Client: The target is a bacterial DUF892 family protein.

Target sequence: MNKKISERFEKLMDEVNSIETSKIKVSGDFGDGWRIDHDALLSWRVKAKNIIIQVCGETSQHFIEFTNSEKLNGLGDGYYNVLKRTRAVLGAAKDDFEGGYLTSIKALVQAEVFDNELEQAKELLMSGYHVAAAVIAGVVLETGLRELCDRSAIEHGKLDKMNADLAKAGIYNKL

Starting minibinder: MEELMTAISLIKAAVRGLKELIDDVDDDQAKAVIQRWYDEHLGLYRFADSVERKIDEQASDDDDQ

Structure prediction before any mutation:
Amino acid sequence: MNKKISERFEKLMDEVNSIETSKIKVSGDFGDGWRIDHDALLSWRVKAKNIIIQVCGETSQHFIEFTNSEKLNGLGDGYYNVLKRTRAVLGAAKDDFEGGYLTSIKALVQAEVFDNELEQAKELLMSGYHVAAAVIAGVVLETGLRELCDRSAIEHGKLDKMNADLAKAGIYNKL
Amino acid sequence: MEELMTAISLIKAAVRGLKELIDDVDDDQAKAVIQRWYDEHLGLYRFADSVERKIDEQASDDDDQ
Repeated sequence: MNKKISERFEKLMDEVNSIETSKIKVSGDFGDGWRIDHDALLSWRVKAKNIIIQVCGETSQHFIEFTNSEKLNGLGDGYYNVLKRTRAVLGAAKDDFEGGYLTSIKALVQAEVFDNELEQAKELLMSGYHVAAAVIAGVVLETGLRELCDRSAIEHGKLDKMNADLAKAGIYNKL
Repeated sequence: MEELMTAISLIKAAVRGLKELIDDVDDDQAKAVIQRWYDEHLGLYRFADSVERKIDEQASDDDDQ
């Protein structure tokens, strides 16, 4: 399990629970209600959406349900209800992540949390995902050759041609 | 250069690991799937090895001068 992502989920759950415990009962012209620190909730919602996208993806049911849960649904609805709904969605995403339901997506998400693609490939390889590791490292190699071609005014092309052209131009010696 | 060599090393280790994994698996259908994965990525291994060899060749040419 990626410890960094699990820590982010834990921190976000603690944060929203802290916002809930700070709710204040207020009286108004039309009766009693609850006031939530609106700016704190907004800050939390942005961070929660970020981790849901990273773990589940923008097209996931988790992200779709989170964004739907942010919307006020007419009379009798308020930001305390928004907090409760959005917290439930984040909790479901956390449970799915930690329960291993997203195992193949979890490996890809773990790799994206690393600083670079090579750390992604190393993690995937150590976890037994040989094909995924090879593919990611292959993209890094291909991209690296294309960047060398760009710096050297060599035309992009098939991998073998770029390799040969870079070698012929003496580019590998300058590395 | 470190990033390029690291990518080469990871490609070669990952594809070689597929070949070794075949020996660890008892199921014939699973062996066939892993063999197919290996065969599908052997070209990538050979390309990474080709890049490595050309890098080594240029380093050797500099040492001769």

Consultant: All structures and binding outcomes here are computed predictions, not measurements from an assay.

Client: Are the binder edits F47→W, V51→T and K54→L good or bad for binding?

Consultant: Very bad, by the prediction. W47 adds contact with target E142, and T51 hydrogen bonds to target N163. However, binder S50 loses its own bond to N163, and L54 gives up target A164 and A167. Those losses may outweigh the gains. The starting design remains the parent, which changes only when a variant improves on it.

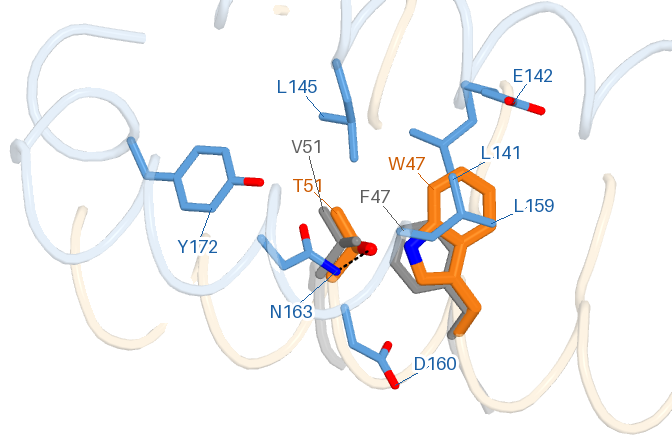
F47→W and V51→T near target L141, L145 and N163, with old side chains gray, new ones orange and target residues blue. Here and below, any dashes link polar atoms that lie close in one sampled model; some don't hold up in repeat predictions, and the text doesn't count them.

Client: Is the variant with L4→F and L18→E better than the parent, worse, or the same?

Consultant: Better in the model, so both edits carry forward. F4 keeps target L141, G144 and L145 and also reaches L148, while E18 lies against target H130 and V131 as leucine does. The larger ring plausibly covers the leucine-rich patch more fully, though neither edit is tested alone.

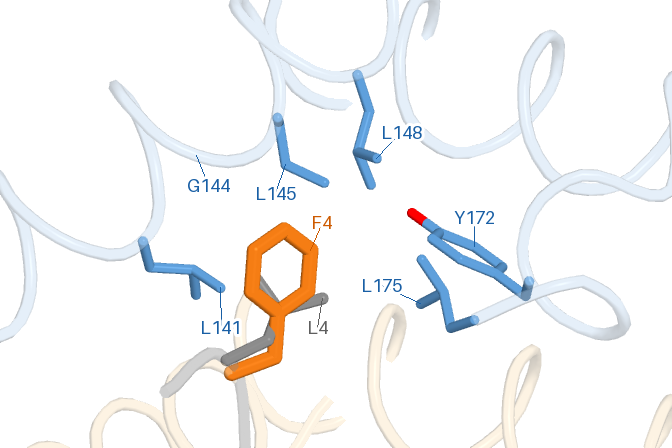
L4→F among target L141, G144, L145 and L148.

Client: Do A48→W, K54→I and Q58→L weaken or strengthen the association?

Consultant: They are predicted to weaken it greatly, leaving no reliable binding arrangement. In the parent, Q58 hydrogen bonds to the target backbone at A167, Y172 and N173, which a leucine side chain cannot do. Tryptophan might also crowd target L141, which A48 only grazes.

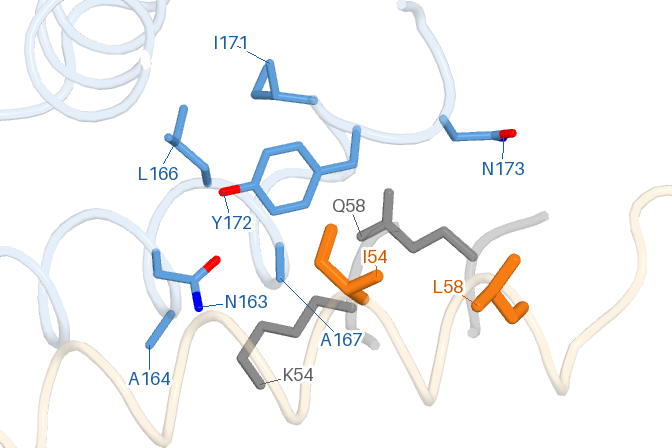
Q58→L and K54→I laid onto the earlier design's pose, near target A167, Y172 and N173.

Client: Good or bad for binding: A7→L, W37→L and V51→M?

Consultant: Bad, as modelled. L7 settles against target F114, L118 and their neighbours, M51 gains target L141, L145 and Y172, and L37 keeps target V131. Meanwhile binder F4, I8 and I11 lose target L145, L141 and G138, respectively. The added bulk may displace existing packing.

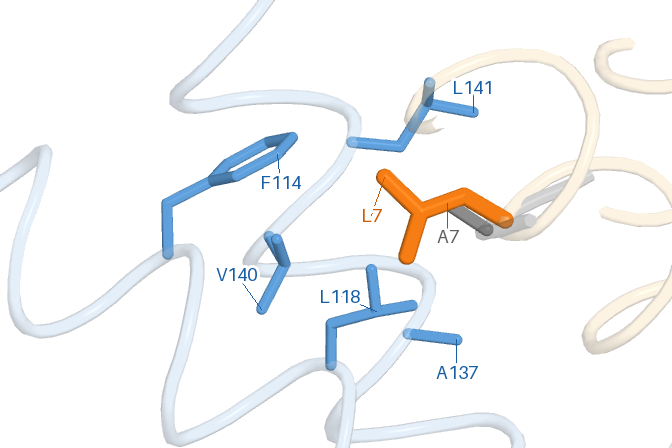
A7→L beside target F114, L118, A137, V140 and L141.

Client: How does the variant with I8→A and I55→T compare with the parent?

Consultant: It is predicted to be far worse, with no dependable placement on the target. The parent's I8 rests on target L141 and its I55 on target Y172. Shrinking both probably removes hydrophobic support from both binder helices.

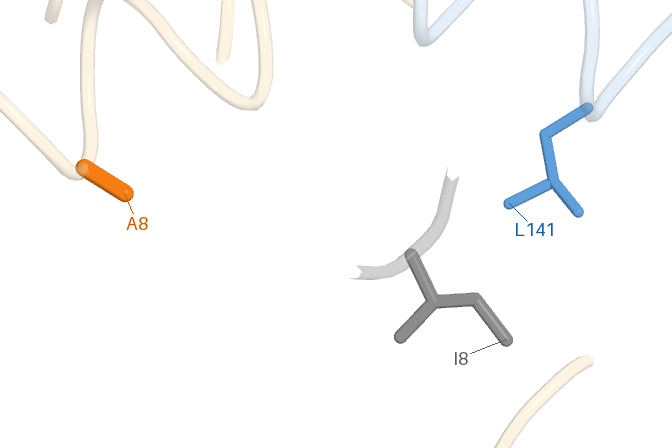
I8→A laid onto the earlier design's pose, beside target L141.

Client: Is the association weaker or stronger with E3→K, L44→I and S50→Y?

Consultant: Much weaker in the prediction, and the new contacts are too uncertain to read. In the parent, E3 touches target L118, L44 covers target G138, and S50 hydrogen bonds to target N163. Tyrosine may be too large to preserve that bond, but any of the edits could contribute.

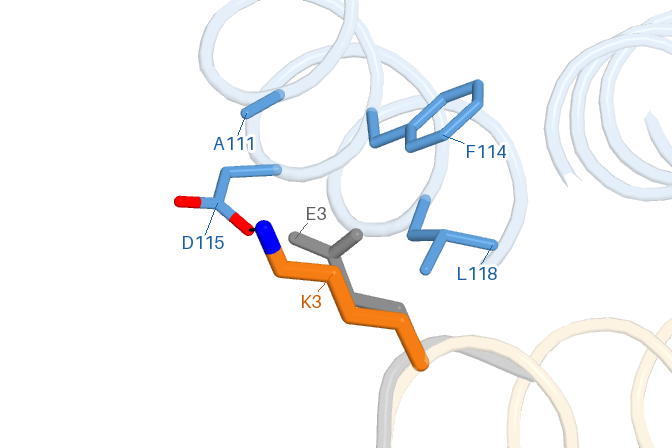
E3→K near target F114, D115 and L118.

Client: Are M1→E, I11→V and I55→A good or bad for binding?

Consultant: Very bad, computationally, and the binder finds no convincing position. The original residues all make nonpolar contacts: M1 with target L175, I11 with target A137, G138 and L141, and I55 with target Y172. Adding charge and trimming side chains probably undermines that packing.

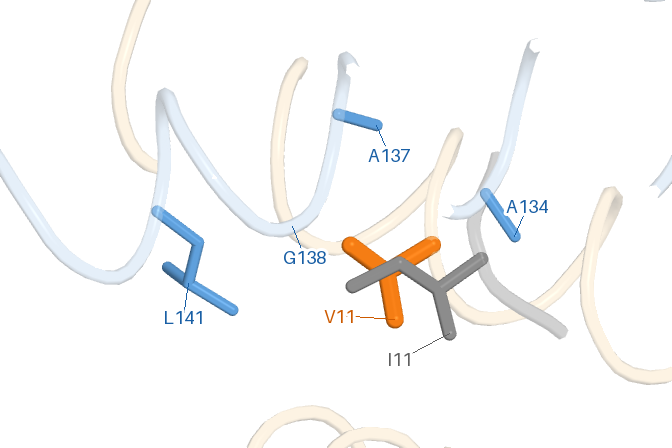
I11→V near target A137, G138 and L141.

Client: Is the variant with E18→L, W37→E and K54→D better, worse, or the same?

Consultant: Worse, by the prediction. L18 and E37 keep their target partners, although E37 puts a charge against nonpolar V131. D54 hydrogen bonds to target N163 while binder S50 loses that bond, so the new interaction may be merely a trade.

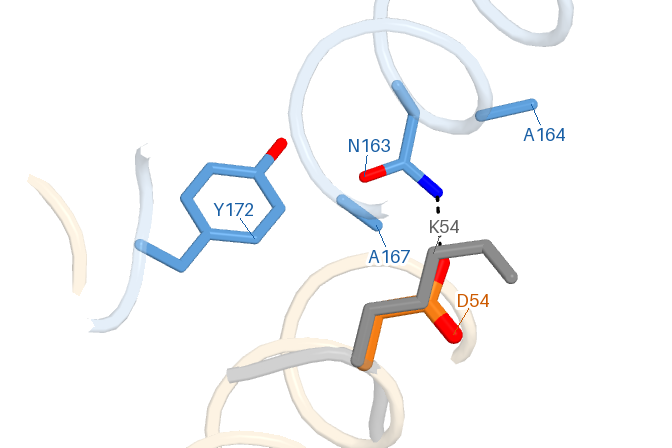
K54→D near target N163, A167 and Y172.

Client: Do F47→S, V51→I and Q58→E weaken or strengthen the association?

Consultant: They are expected to strengthen it, and this variant becomes the parent. S47 gives up much of the ring's packing but keeps target L159 and hydrogen bonds to target D160. I51 reaches target L141 and L145, apparently taking over from F47. E58 retains bonds to the target backbone at Y172 and N173 but loses A167. The credit belongs to the combination.

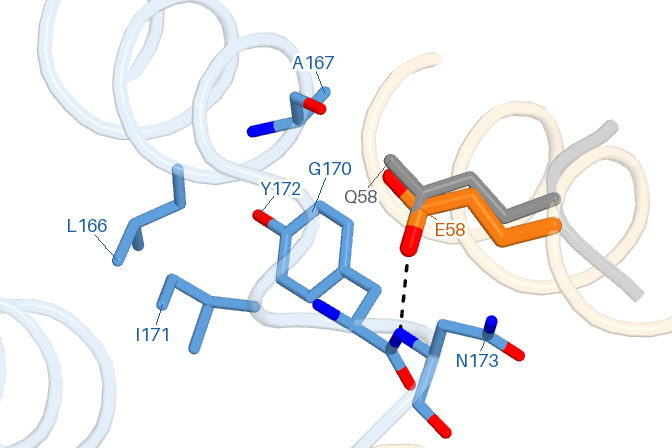
Q58→E near target A167, Y172 and N173.

Client: Good or bad for binding: L10→M and K54→I?

Consultant: Very bad in the model. M10 adds target L118 and A121 to its contact with K122, but I54 loses target N163, and binder E58 loses its bond to the backbone of target Y172. Lysine's long, flexible chain may suit this partly polar area better than branched isoleucine.

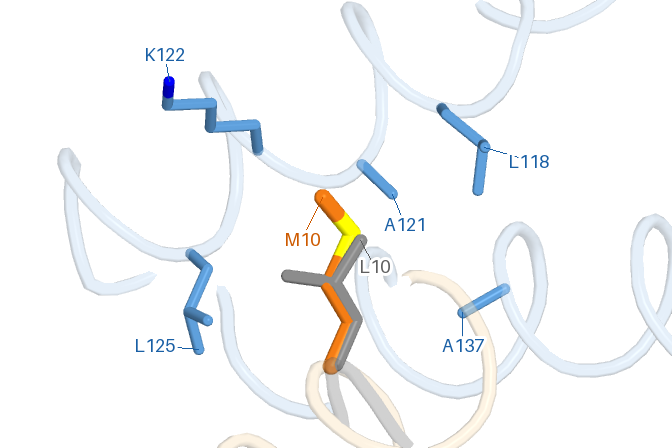
L10→M beside target L118, A121 and K122.

Client: Do I22→V, A30→R and H41→L leave the design better, worse, or the same?

Consultant: Worse, as computed. Binder positions 22 and 30 have no lasting target contact before or after. L41 keeps target A134 and adds V131, while binder E18 loses target H130 and V131. That exchange may be unfavorable, or the other edits may affect the binder's fold.

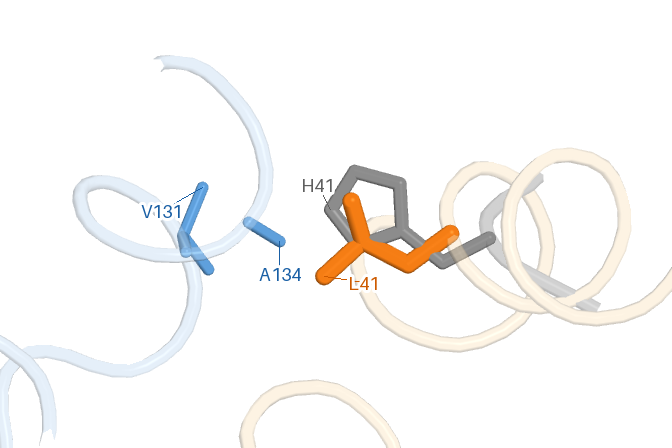
H41→L near target V131 and A134, with the old binder laid onto the new pose.

Client: Does the variant with I11→M and D61→I bind more weakly or more strongly?

Consultant: Much more weakly, according to the prediction. M11 keeps target A137 and gains A134 but leaves G138 and L141, and binder L44 also loses target G138. Position 61 makes no consistent contact either way, so the loss of isoleucine's compact fit is the likelier cause.

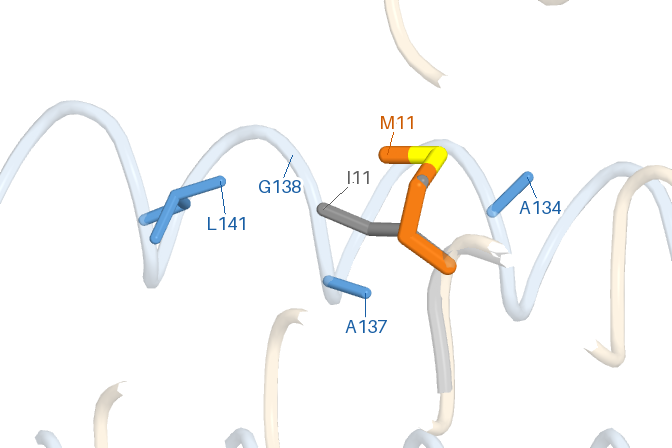
I11→M among target A134, A137, G138 and L141.

Client: Are E3→Y, A13→T and G17→T good or bad for binding?

Consultant: Predicted to be very bad. Y3 removes a negative charge near target D115, which is also negative, but loses target L118. T13 and T17 press more closely on target L125 and H130, while binder E18 loses target H130 and V131. The threonines may crowd a stretch suited to small residues.

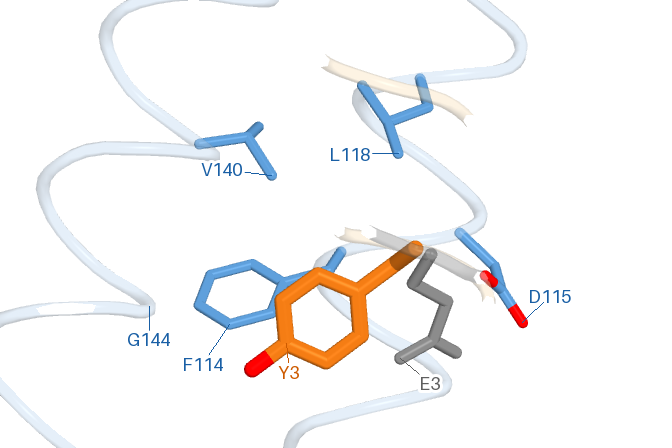
E3→Y near target F114, D115 and L118.

Client: Is the variant with E18→L and W37→Q better than the parent, worse, or the same?

Consultant: Worse in the prediction. L18 keeps target H130 and V131, but Q37 touches only V131, whereas tryptophan also spans target V135. A broad aromatic surface probably suits those valines better than a polar amide.

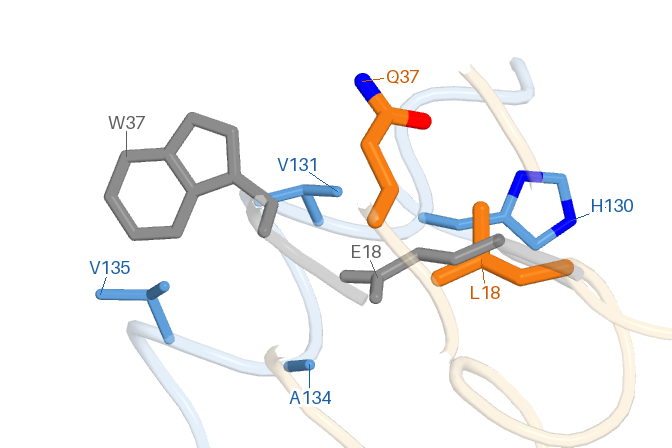
E18→L and W37→Q near target H130, V131 and V135.

Client: Do A7→L, L10→Q and S47→E weaken or strengthen the association?

Consultant: They weaken it sharply in the model, which gives no trustworthy complex. Judging from the parent, E47 would replace a hydrogen bond to target D160 with a repelling charge. L7 might crowd the interface, and Q10 might pack less well along target K122.

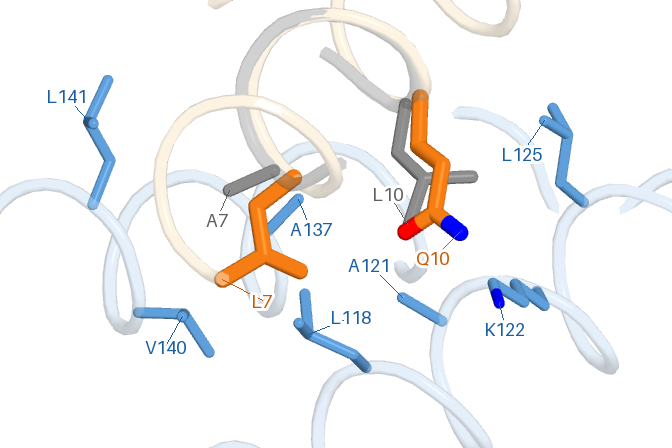
L10→Q and A7→L laid onto the earlier design's pose, near target L118, K122 and L141.

Client: Good or bad for binding: E18→Q and D61→S?

Consultant: Bad, as predicted. Q18 keeps target H130 and V131 and adds a hydrogen bond to the H130 backbone, while position 61 still has no steady partner. The contacts do not explain this result.

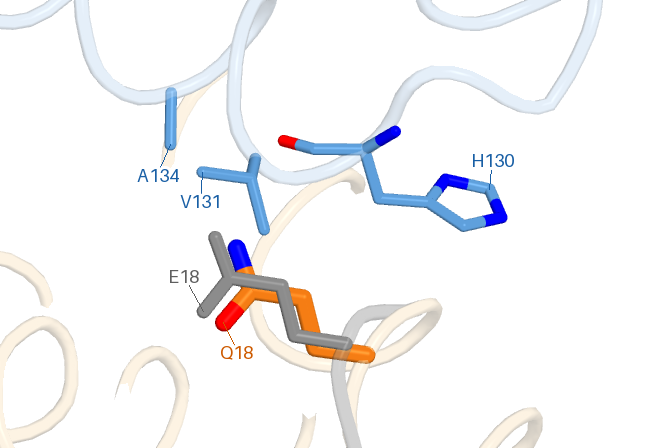
E18→Q beside target H130, V131 and A134.

Client: Is the variant with S47→H and I51→V better, worse, or the same?

Consultant: Worse in the model. H47 touches target L159 and D160 but lacks serine's hydrogen bond, and the shorter V51 keeps target N163 without reaching L141 or L145. This supports the idea that the bond, the leucine packing or both matter.

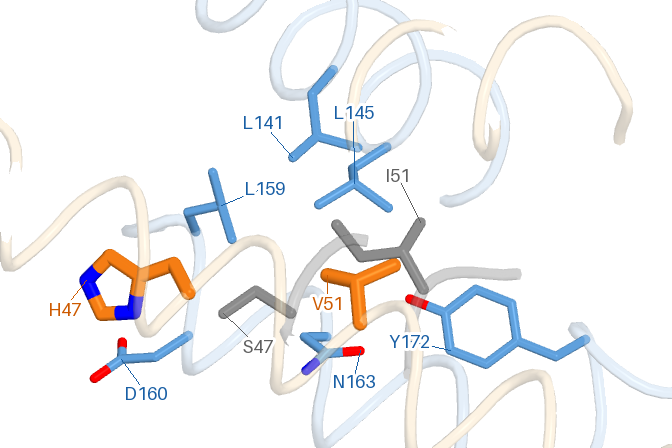
I51→V and S47→H near target L141, L145, L159 and D160.

Client: Do M1→I, W37→F and E58→T weaken or strengthen the association?

Consultant: They are predicted to weaken it greatly. I1 still touches target L175, but F37 loses target V135, and T58 stays against target Y172 and N173 without bonding to their backbone. Both F37 and T58 may simply lack the reach.

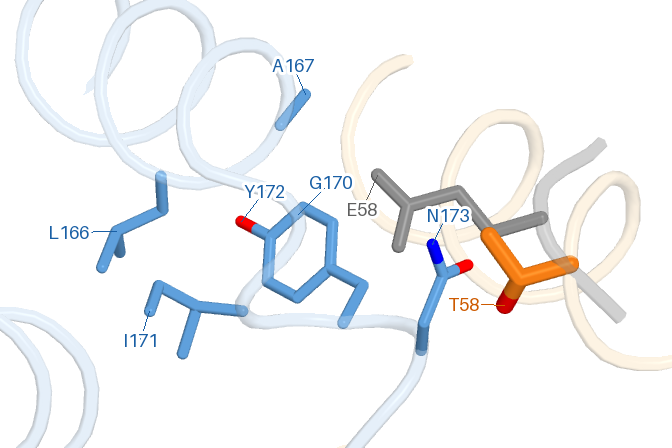
E58→T near target Y172 and N173.

Client: Which design is best overall?

Consultant: The one carrying L4→F, L18→E, F47→S, V51→I and Q58→E. It is predicted to bind far better than the start, with a confidently modelled interface.

Its sequence: MEEFMTAISLIKAAVRGEKELIDDVDDDQAKAVIQRWYDEHLGLYRSADSIERKIDEEASDDDDQ

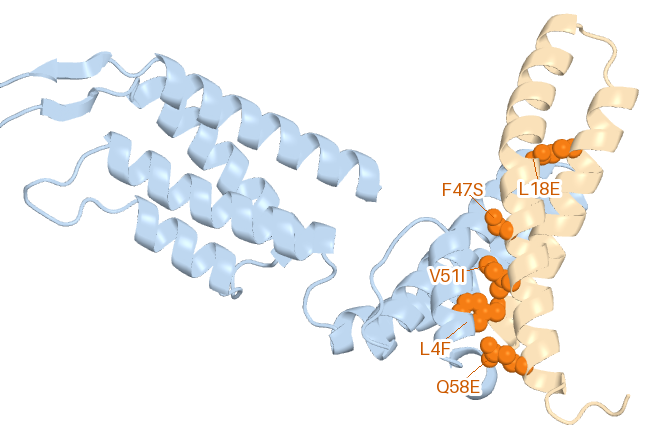
The whole final complex, with the target pale blue, the binder pale orange and side chains that differ from the start as orange spheres.

Client: What does this target want from a binder?

Consultant: The predictions favor hydrophobic packing around target L141 and L145, supplied by an aromatic F4 and isoleucines at binder positions 8, 11 and 51. Around that centre, binder L44 covers target G138, I55 rests on target Y172, and the broad W37 spans target V131 and V135.

They also favor polar side chains of the right length along the second helix: small S47 and S50 to bond with target D160 and N163, flexible K54 beside target N163, and glutamate or glutamine at 58 to reach the target backbone at Y172 and N173.

They disfavor shrinking the isoleucines, replacing W37 or K54, enlarging binder positions 7, 13 and 17, and placing a negative charge beside target D160. Because the edits come in groups, each preference is an inference, but added contacts repeatedly fail to help when established packing or hydrogen bonds are lost.